Interviewer: What is the target, and where does the binder sit?

Designer: The target is a zinc finger CGNR domain-containing protein from Actinoplanes. The site is mostly helical, with a short strand and some loops. The structures and outcomes discussed here are computed predictions, plausible but never measured.

Interviewer: The target sequence is: MAMPDLVALINEWGTMPRTLDPTKTGEDPSRTALADDFHPIFATNSTADRAHRITNLLTTTGVRPILTADETGTLTEQWTVADSTQAPRAAAALALRHHLSEHPGRIGVCADDQCADVYVDNSPAGRRRFCCLTCQNRARAAAFRRRARP

The starting minibinder, of 85 residues, is: MSADELSDEDLLLYVNNAAIFVPSSDPYIRELREAVERRDADRVRELLKEGERLGYEITVSPGGDEISKDGLRNPGISIEPPRRR

In silico complex, binder last:
């Protein structure tokens, strides 16, 4: 799985995103539980809190490094979990920790008052604040109306 | 190894793990997820064959000495959407 897959899961099934978007219907408790494990990591502004929460996910899934060898004797580091029901959570935690190690601070939660969707910040300047253009336009329109008041 | 060689319990677990990150807007994935929720292994096997005909790439990794490209080495199934044209 990749970071866009995790973002899509969180935004479709996360408790906070669904509370603010009534068009998201249906029930899937296992996807909601997984999404809610990860939404706080995107929503916090604290790097230490992010590290703590990711560490807890790695610990509770029991994910562990292993070494594998190819035909030539070259060793490759891989990861494993003993309990396969933990594989999705472990995979997501590994992907998120890798993303943040390569791209510090490049995640967030939408700044629009009507939205709790999360995003990965791929923008050139690293200043993304909204999950989508619709939310950005809504927030900018509201801010313009406040400035235009006598 | 093919999905036909997996037990019903392993099949349902592995397909659930593979489908959990695929968007629910995909009608094929929605039907597959619903079959897993009903624990209908026969329907899941039919849907996996249908997915191959639709261009999904489905790979069964029985574990042990196989290596996952996602960095996680566990028994499982991979379901990848058709490539962009």
């Amino acid at each position: 799985m990749a970071m866009p897959d995790l973002v899509a899961l969180i935004n479709e099934w996360g408790t906070m995103p669904r509370t603010l978007d009534p068009t998201k219907t249906g029930e899937d408790p296992s996807r909601t539980a997984l999404a809610d494990d990860f939404h706080p990591i995107f929503a916090t502004n604290s790097t230490a809190d992010r590290a703590h929460r990711i560490t807890n996910l790695l610990t509770t899934t029991g994910v562990r490094p292993i070494l594998t060898a190819d035909e030539t004797g070259t060793l490759t580091e891989q990861w494993t979990v003993a309990d396969s029901t933990q594989a999705p959570r472990a995979a997501a935690a590994l992907a998120l920790r890798h993303h943040l190690s390569e791209h510090p601070g490049r995640i967030g939660v939408c700044a629009d008052d009507q939205c709790a969707d999360v995003y990965v910040d791929n923008s050139p300047a690293g200043r993304r604040r909204f999950c989508c253009l619709t939310c950005q336009n809504r927030a900018r329109a509201a801010a313009f109306r406040r400035r235009a008041r006598p | 190894m093919s999905a036909d060689e997996l037990s019903d319990e392993d099949l349902l677990l592995y397909v659930n793990n593979a489908a959990i990150f695929v968007p629910s807007s995909d009608p094929y994935i929605r039907e597959l997820r619903e079959a897993v929720e009903r624990r209908d292994a026969d329907r899941v096997r039919e849907l996996l064959k249908e997915g191959e005909r639709l261009g999904y790439e489905i790979t069964v990794s029985p574990g042990g000495d196989e290596i996952s490209k996602d960095g996680l080495r566990n028994p499982g199934i991979s379901i990848e959407p058709p490539r962009r044209r």

Each trial makes substitutions in the parent sequence, meaning the best binder so far. What do N17F and R73H do?

Designer: The predicted effect is strongly negative, with no reliable placement of the binder. In the parent, Asn17 hydrogen-bonds to the backbone of target Ser84, while Arg73 lies against target Ile66 and Thr68 and pairs backbones with Trp79. Disturbing either could be responsible.

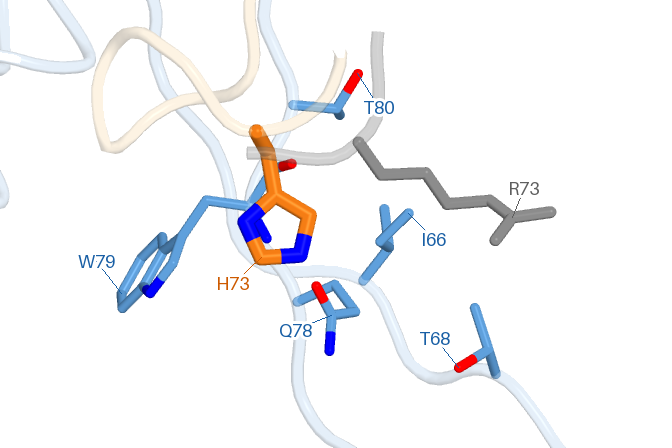
R73H overlaid on the parent's pose, with the old side chain gray, the new one orange, and target Ile66, Thr68 and Trp79 blue. These views use one predicted model apiece and draw its polar contacts as dashes; the text goes by what most predictions agree on, which may be fewer bonds.

Interviewer: What about I20T with L72A?

Designer: Their predicted effect is very negative, and the pose becomes uncertain. Binder Ile20 normally rests on target Arg31, Leu34 and Pro88, and binder Leu72 on target Trp79 and Ala87. Both substitutions remove hydrocarbon that probably helps cover these patches.

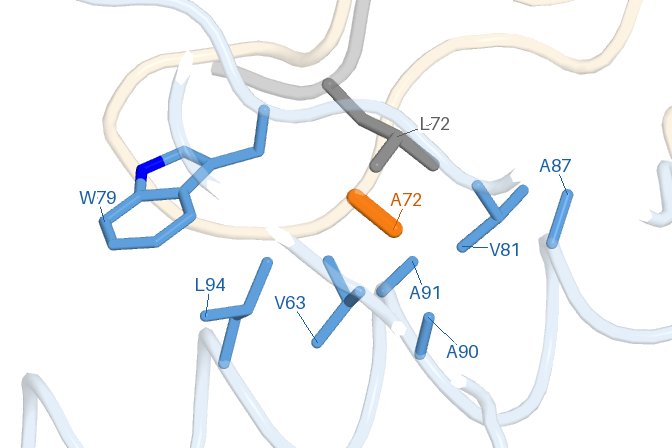
L72A among target Trp79, Ala87, Ala91 and Leu94.

Interviewer: And A19D with V22A?

Designer: The predicted effect is strongly negative, again without a dependable pose. Binder Ala19 only grazes target Arg31 and binder Val22 has no lasting contact, so the contacts explain little.

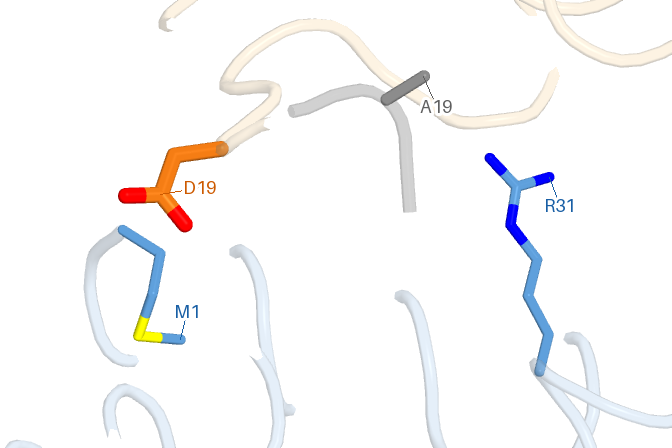
A19D overlaid on the parent's pose, near target Met1 and Arg31.

Interviewer: What if V22A comes with E37T?

Designer: The predicted effect is positive, and both enter the parent sequence. Binder Glu37 sits near target Asp28, so a neutral threonine plausibly relieves repulsion. The backbone of binder Ala22 also gains a hydrogen bond to target Arg31. Either could supply the benefit, and Asp19 now looks the likelier problem in the previous trial.

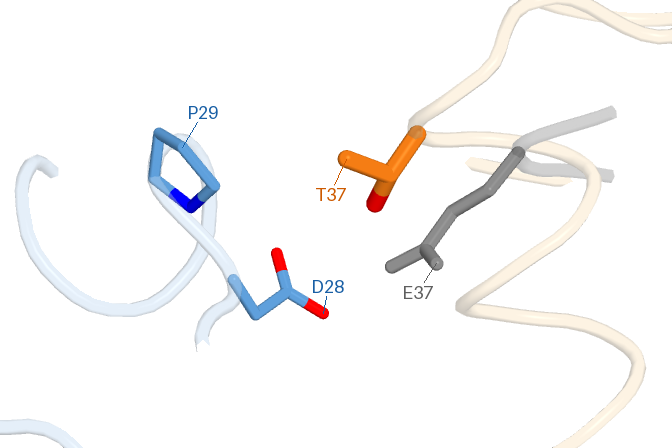
E37T beside target Asp28 and Pro29.

Interviewer: How do K69E and R73W fare?

Designer: They have a large negative predicted effect. The binder shifts: its Trp73 moves onto target Met1, Ala87, Pro88 and Ala91, giving up the arginine's backbone bonds to the target strand, and its Leu72 loses its packing. Binder Glu69 gains backbone bonds but approaches the like-charged target Glu77.

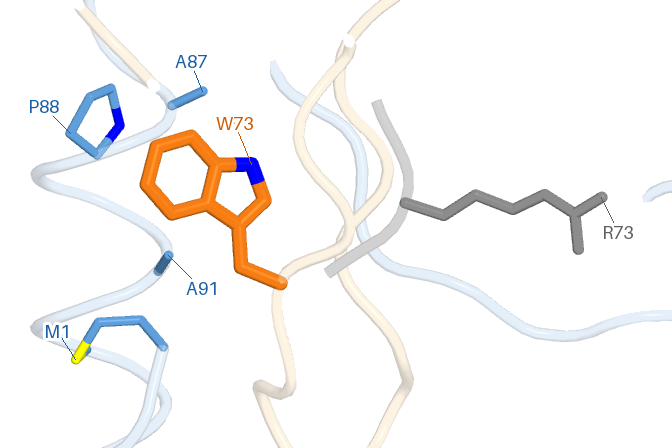
R73W near target Met1, Ala87, Pro88 and Ala91, with the parent overlaid on the new pose.

Interviewer: What happens with L13K and D70S?

Designer: The predicted effect is strongly negative. Binder Leu13 covers target Ser84 and Thr85, whereas lysine keeps only Thr85. Binder Ser70 merely brushes target Ala91, which the aspartate rests against. Thinner packing may contribute, though these changes seem small for such a drop.

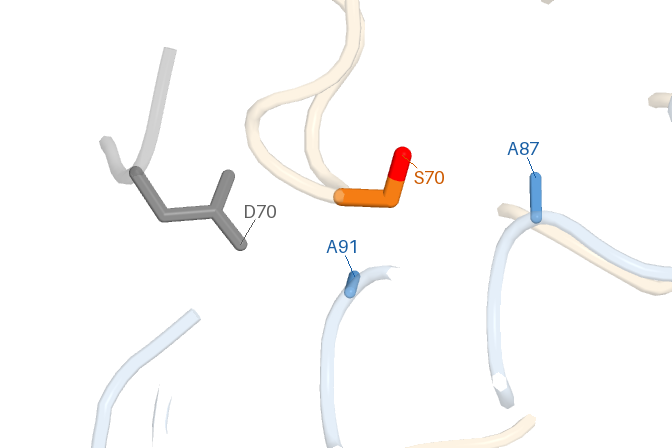
D70S near target Ala87 and Ala91, with the parent overlaid on the new pose.

Interviewer: And R33S with I67S?

Designer: A large negative effect is predicted. Binder Arg33 forms a salt bridge with target Asp28 and lies along target Arg31 despite their shared charge. Serine has neither the charge nor the reach for this. Binder Ser67 meanwhile exchanges packing against target Gln78 for a hydrogen bond.

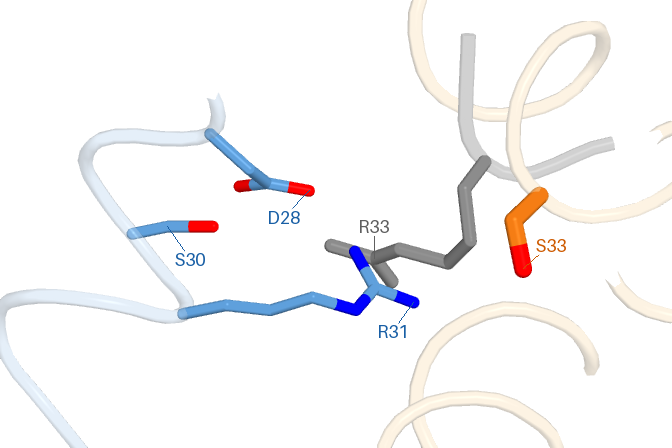
R33S beside target Asp28, Ser30 and Arg31.

Interviewer: What do S68N and L72Q give?

Designer: A very negative predicted effect, with no trustworthy pose. Binder Ser68 has no steady partner, but Leu72 nestles against target Trp79, Thr80, Ala87 and Ala91. A polar amide in that largely nonpolar patch is the likelier cause.

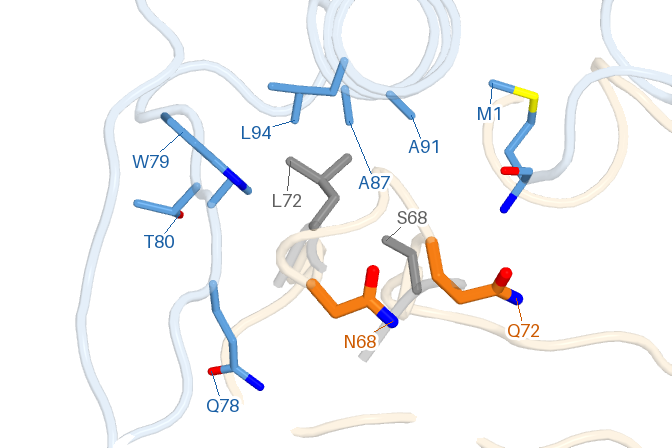
L72Q and S68N overlaid on the parent's pose, near target Trp79, Ala87 and Ala91.

Interviewer: How about F21D with D70N?

Designer: The predicted effect is strongly negative, and the binder finds no settled position. Its Phe21 ordinarily contacts target Met1, Asp5, Leu9, Leu34 and Pro88. Burying a carboxylate there should be costly, although the change at binder Asp70, beside target Ala91, may also matter.

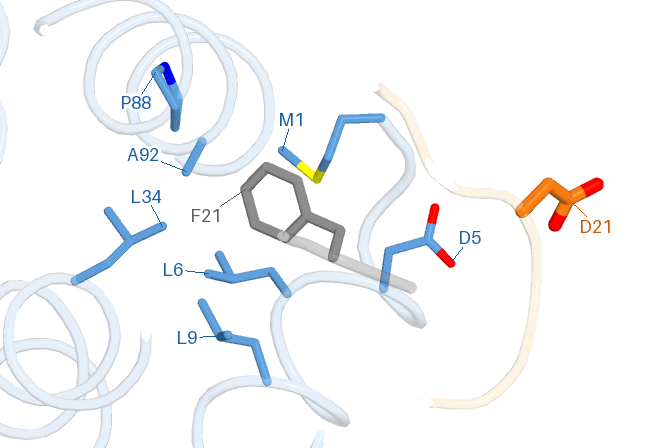
F21D overlaid on the parent's pose, among target Asp5, Leu9, Leu34 and Pro88.

Interviewer: What about K69E with N74H?

Designer: Here the predicted effect is positive, and both join the parent sequence. Binder Glu69 meets target Ala2, where the lysine has no stable contact. Binder His74 leans on target Ala87, replacing the asparagine's hydrogen bonds to target Thr80 and Val81. The loop may sit better, but neither substitution can be credited alone. Since Glu69 is tolerated here, the earlier setback with R73W more probably comes from the tryptophan.

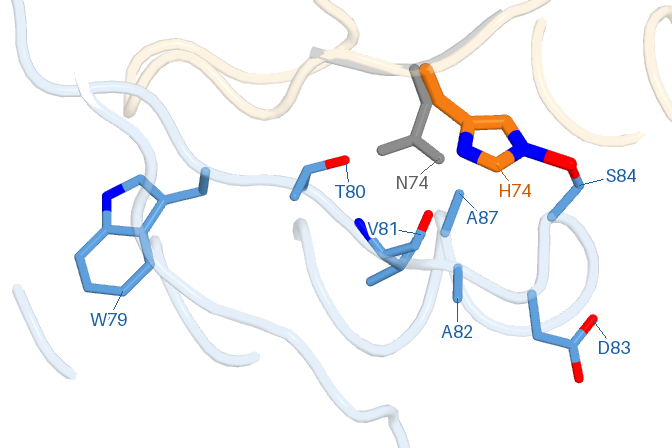
N74H near target Thr80, Val81 and Ala87.

Interviewer: What follows from E66R and L72I?

Designer: The predicted effect is negative. Binder Leu72 now spans target Trp79, Thr80, Ala87, Ala90, Ala91 and Leu94, but isoleucine keeps only Ala91, and binder Gly71 loses its backbone bond to target Trp79. Branching nearer the backbone may fit poorly. Binder Arg66 also trades a hydrogen bond with target Gln78 for contact with target Ile66.

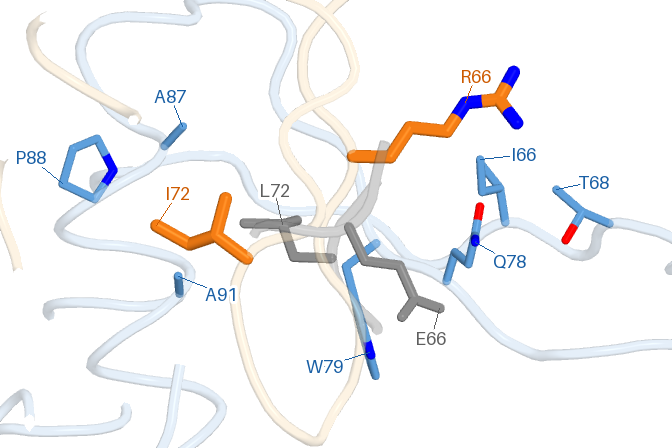
L72I and E66R near target Ile66, Gln78, Trp79 and Ala91, with the parent overlaid on the new pose.

Interviewer: And N17W with D70Y?

Designer: Their predicted effect is strongly negative. Both rings find contacts, binder Trp17 with target Ala87, Pro88 and Ala91, and binder Tyr70 with target Ala95 and His98. These apparently cannot replace the asparagine's bond to target Ser84, or the aspartate's salt bridge to target Arg97 and bond to the Ala95 backbone.

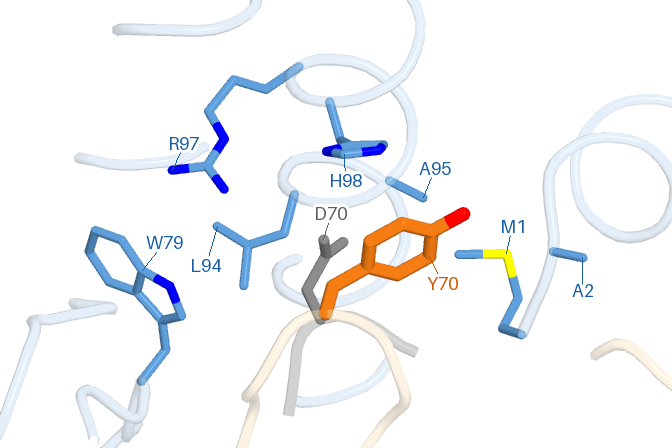
D70Y beside target Leu94, Ala95, Arg97 and His98.

Interviewer: How do L13I and E69N turn out?

Designer: A negative effect is predicted. Binder Ile13 keeps the leucine's partners, while Asn69 hydrogen-bonds to target Trp79 and Arg97. The binder moves, and its Gly71 and Leu72 lose their hold on target Trp79, which may outweigh the new bonds.

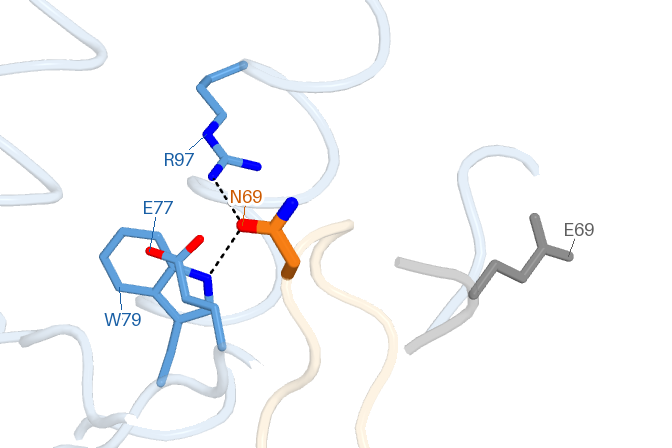
E69N near target Glu77, Trp79 and Arg97, with the parent overlaid on the new pose.

Interviewer: What about R33N and R73Y?

Designer: The predicted effect is very negative, leaving the binder's placement unresolved. Its Asn33 cannot form the salt bridge to target Asp28, and its Tyr73 replaces an arginine bonded to target Gln78, Trp79 and Thr80. Two separate anchors may be weakened together.

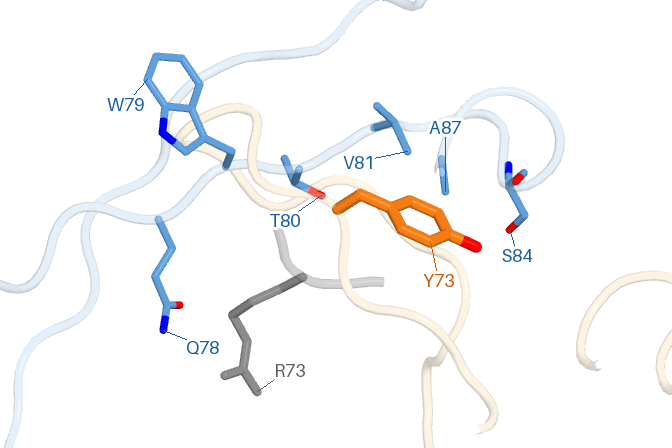
R73Y overlaid on the parent's pose, along target Gln78, Trp79 and Thr80.

Interviewer: And E69M with G71I?

Designer: These have a large negative predicted effect and yield no credible pose. Binder Gly71 pairs backbones with target Trp79, and glycine allows conformations that isoleucine resists. That is a plausible cause, though binder Glu69's contact with target Ala2 is also at stake.

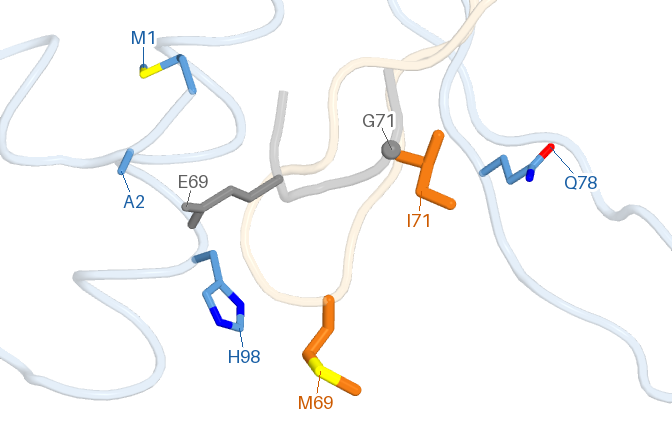
G71I and E69M near target Met1, Ala2, Gln78 and His98.

Interviewer: What do F21Q and H74K do?

Designer: The predicted effect is strongly negative, with no reliable arrangement. Like aspartate, glutamine is probably too polar to replace binder Phe21 against target Leu9, Leu34 and Pro88. Replacing binder His74, which rests on target Ala87, could add to the cost.

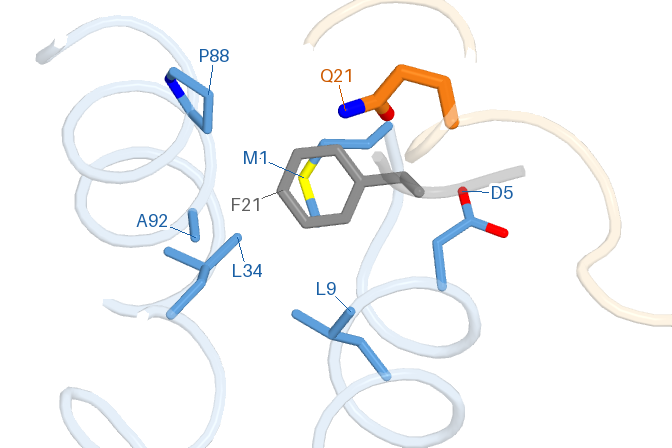
F21Q overlaid on the parent's pose, among target Leu9, Leu34, Pro88 and Ala92.

Interviewer: How about L72F with H74M?

Designer: Their predicted effect is negative. Binder Phe72 keeps most of the leucine's partners, gaining target Val63 and losing Ala87, while binder Met74 still touches target Ala87. The contacts offer no clear explanation.

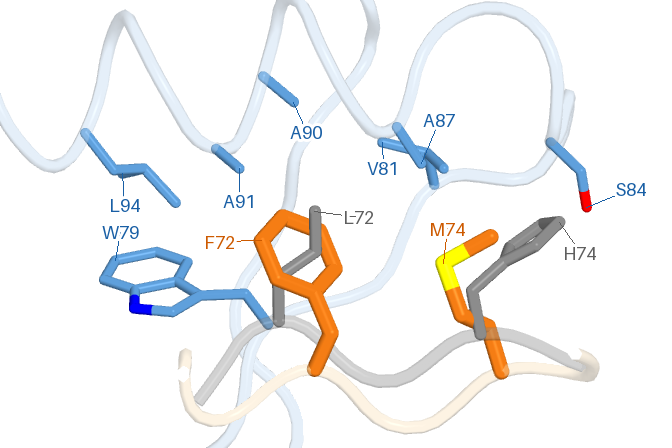
L72F and H74M near target Trp79, Ala87, Ala91 and Leu94.

Interviewer: And R33Q with H74S?

Designer: A strongly negative effect is predicted. Binder Gln33 hydrogen-bonds to target Arg31, and binder Ser74 to target Ser84. However, the salt bridge to target Asp28 disappears, as do backbone bonds from binder Ala22 to target Arg31 and binder Arg73 to target Thr80. The exchange appears unfavorable.

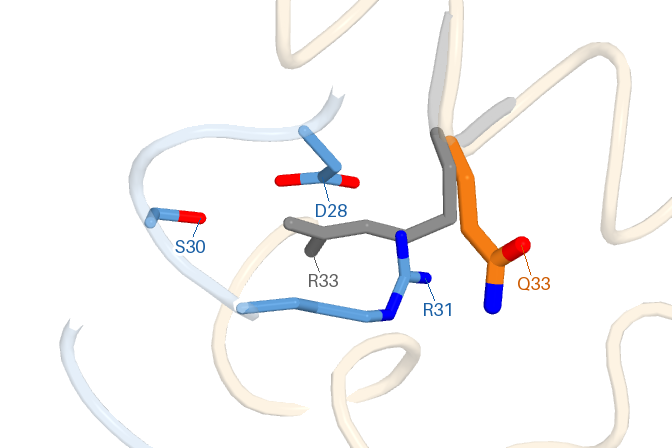
R33Q beside target Asp28, Ser30 and Arg31.

Interviewer: What happens with R33V and E66D?

Designer: The predicted effect is strongly negative. Binder Val33 still touches target Arg31 but offers Asp28 no charge, and binder Ala22 and Ser24 lose their bonds to target Arg31. Binder Asp66, perhaps too short, no longer bonds to target Gln78.

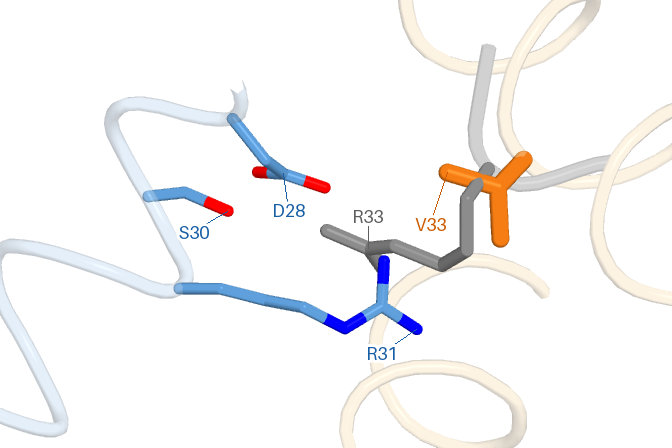
R33V beside target Asp28, Ser30 and Arg31.

Interviewer: Which design is best overall?

Designer: The one carrying V22A, E37T, K69E and N74H. Relative to the start, the predicted effect is strongly positive, and the interface is modelled with confidence.

Its sequence is: MSADELSDEDLLLYVNNAAIFAPSSDPYIRELREAVTRRDADRVRELLKEGERLGYEITVSPGGDEISEDGLRHPGISIEPPRRR

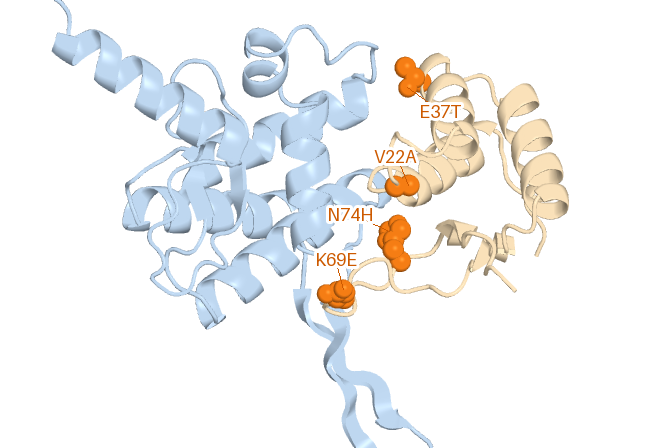
The final complex, with the target pale blue, the binder pale orange, and side chains that differ from the start as orange spheres.

Interviewer: So what does this target want from a binder?

Designer: The predictions favor two hydrophobic anchors. Binder Ile20 and Phe21 cover the patch around target Leu34 and Pro88, and binder Leu72 fits between target Trp79 and the helix bearing Ala91. Beside that leucine, binder Gly71 and Arg73 pair their backbones with the target strand.

Around these anchors, they favor matched polar groups: a long, positive binder Arg33 for target Asp28, an acidic binder Asp70 for target Arg97, and hydrogen bonds from binder Asn17 and Glu66 to target Ser84 and Gln78, respectively. In the binder, small Ala22 with neutral Thr37 is preferred, as is Glu69 with His74.

They disfavor polar replacements at the hydrophobic anchors, reshaping binder Leu72, adding bulk at binder positions 17 or 71, putting rings at 73, and removing the charge at 33. Because the substitutions come in pairs, these individual preferences remain inferences. Still, new contacts repeatedly fail to improve the prediction when they come at the expense of the existing anchors.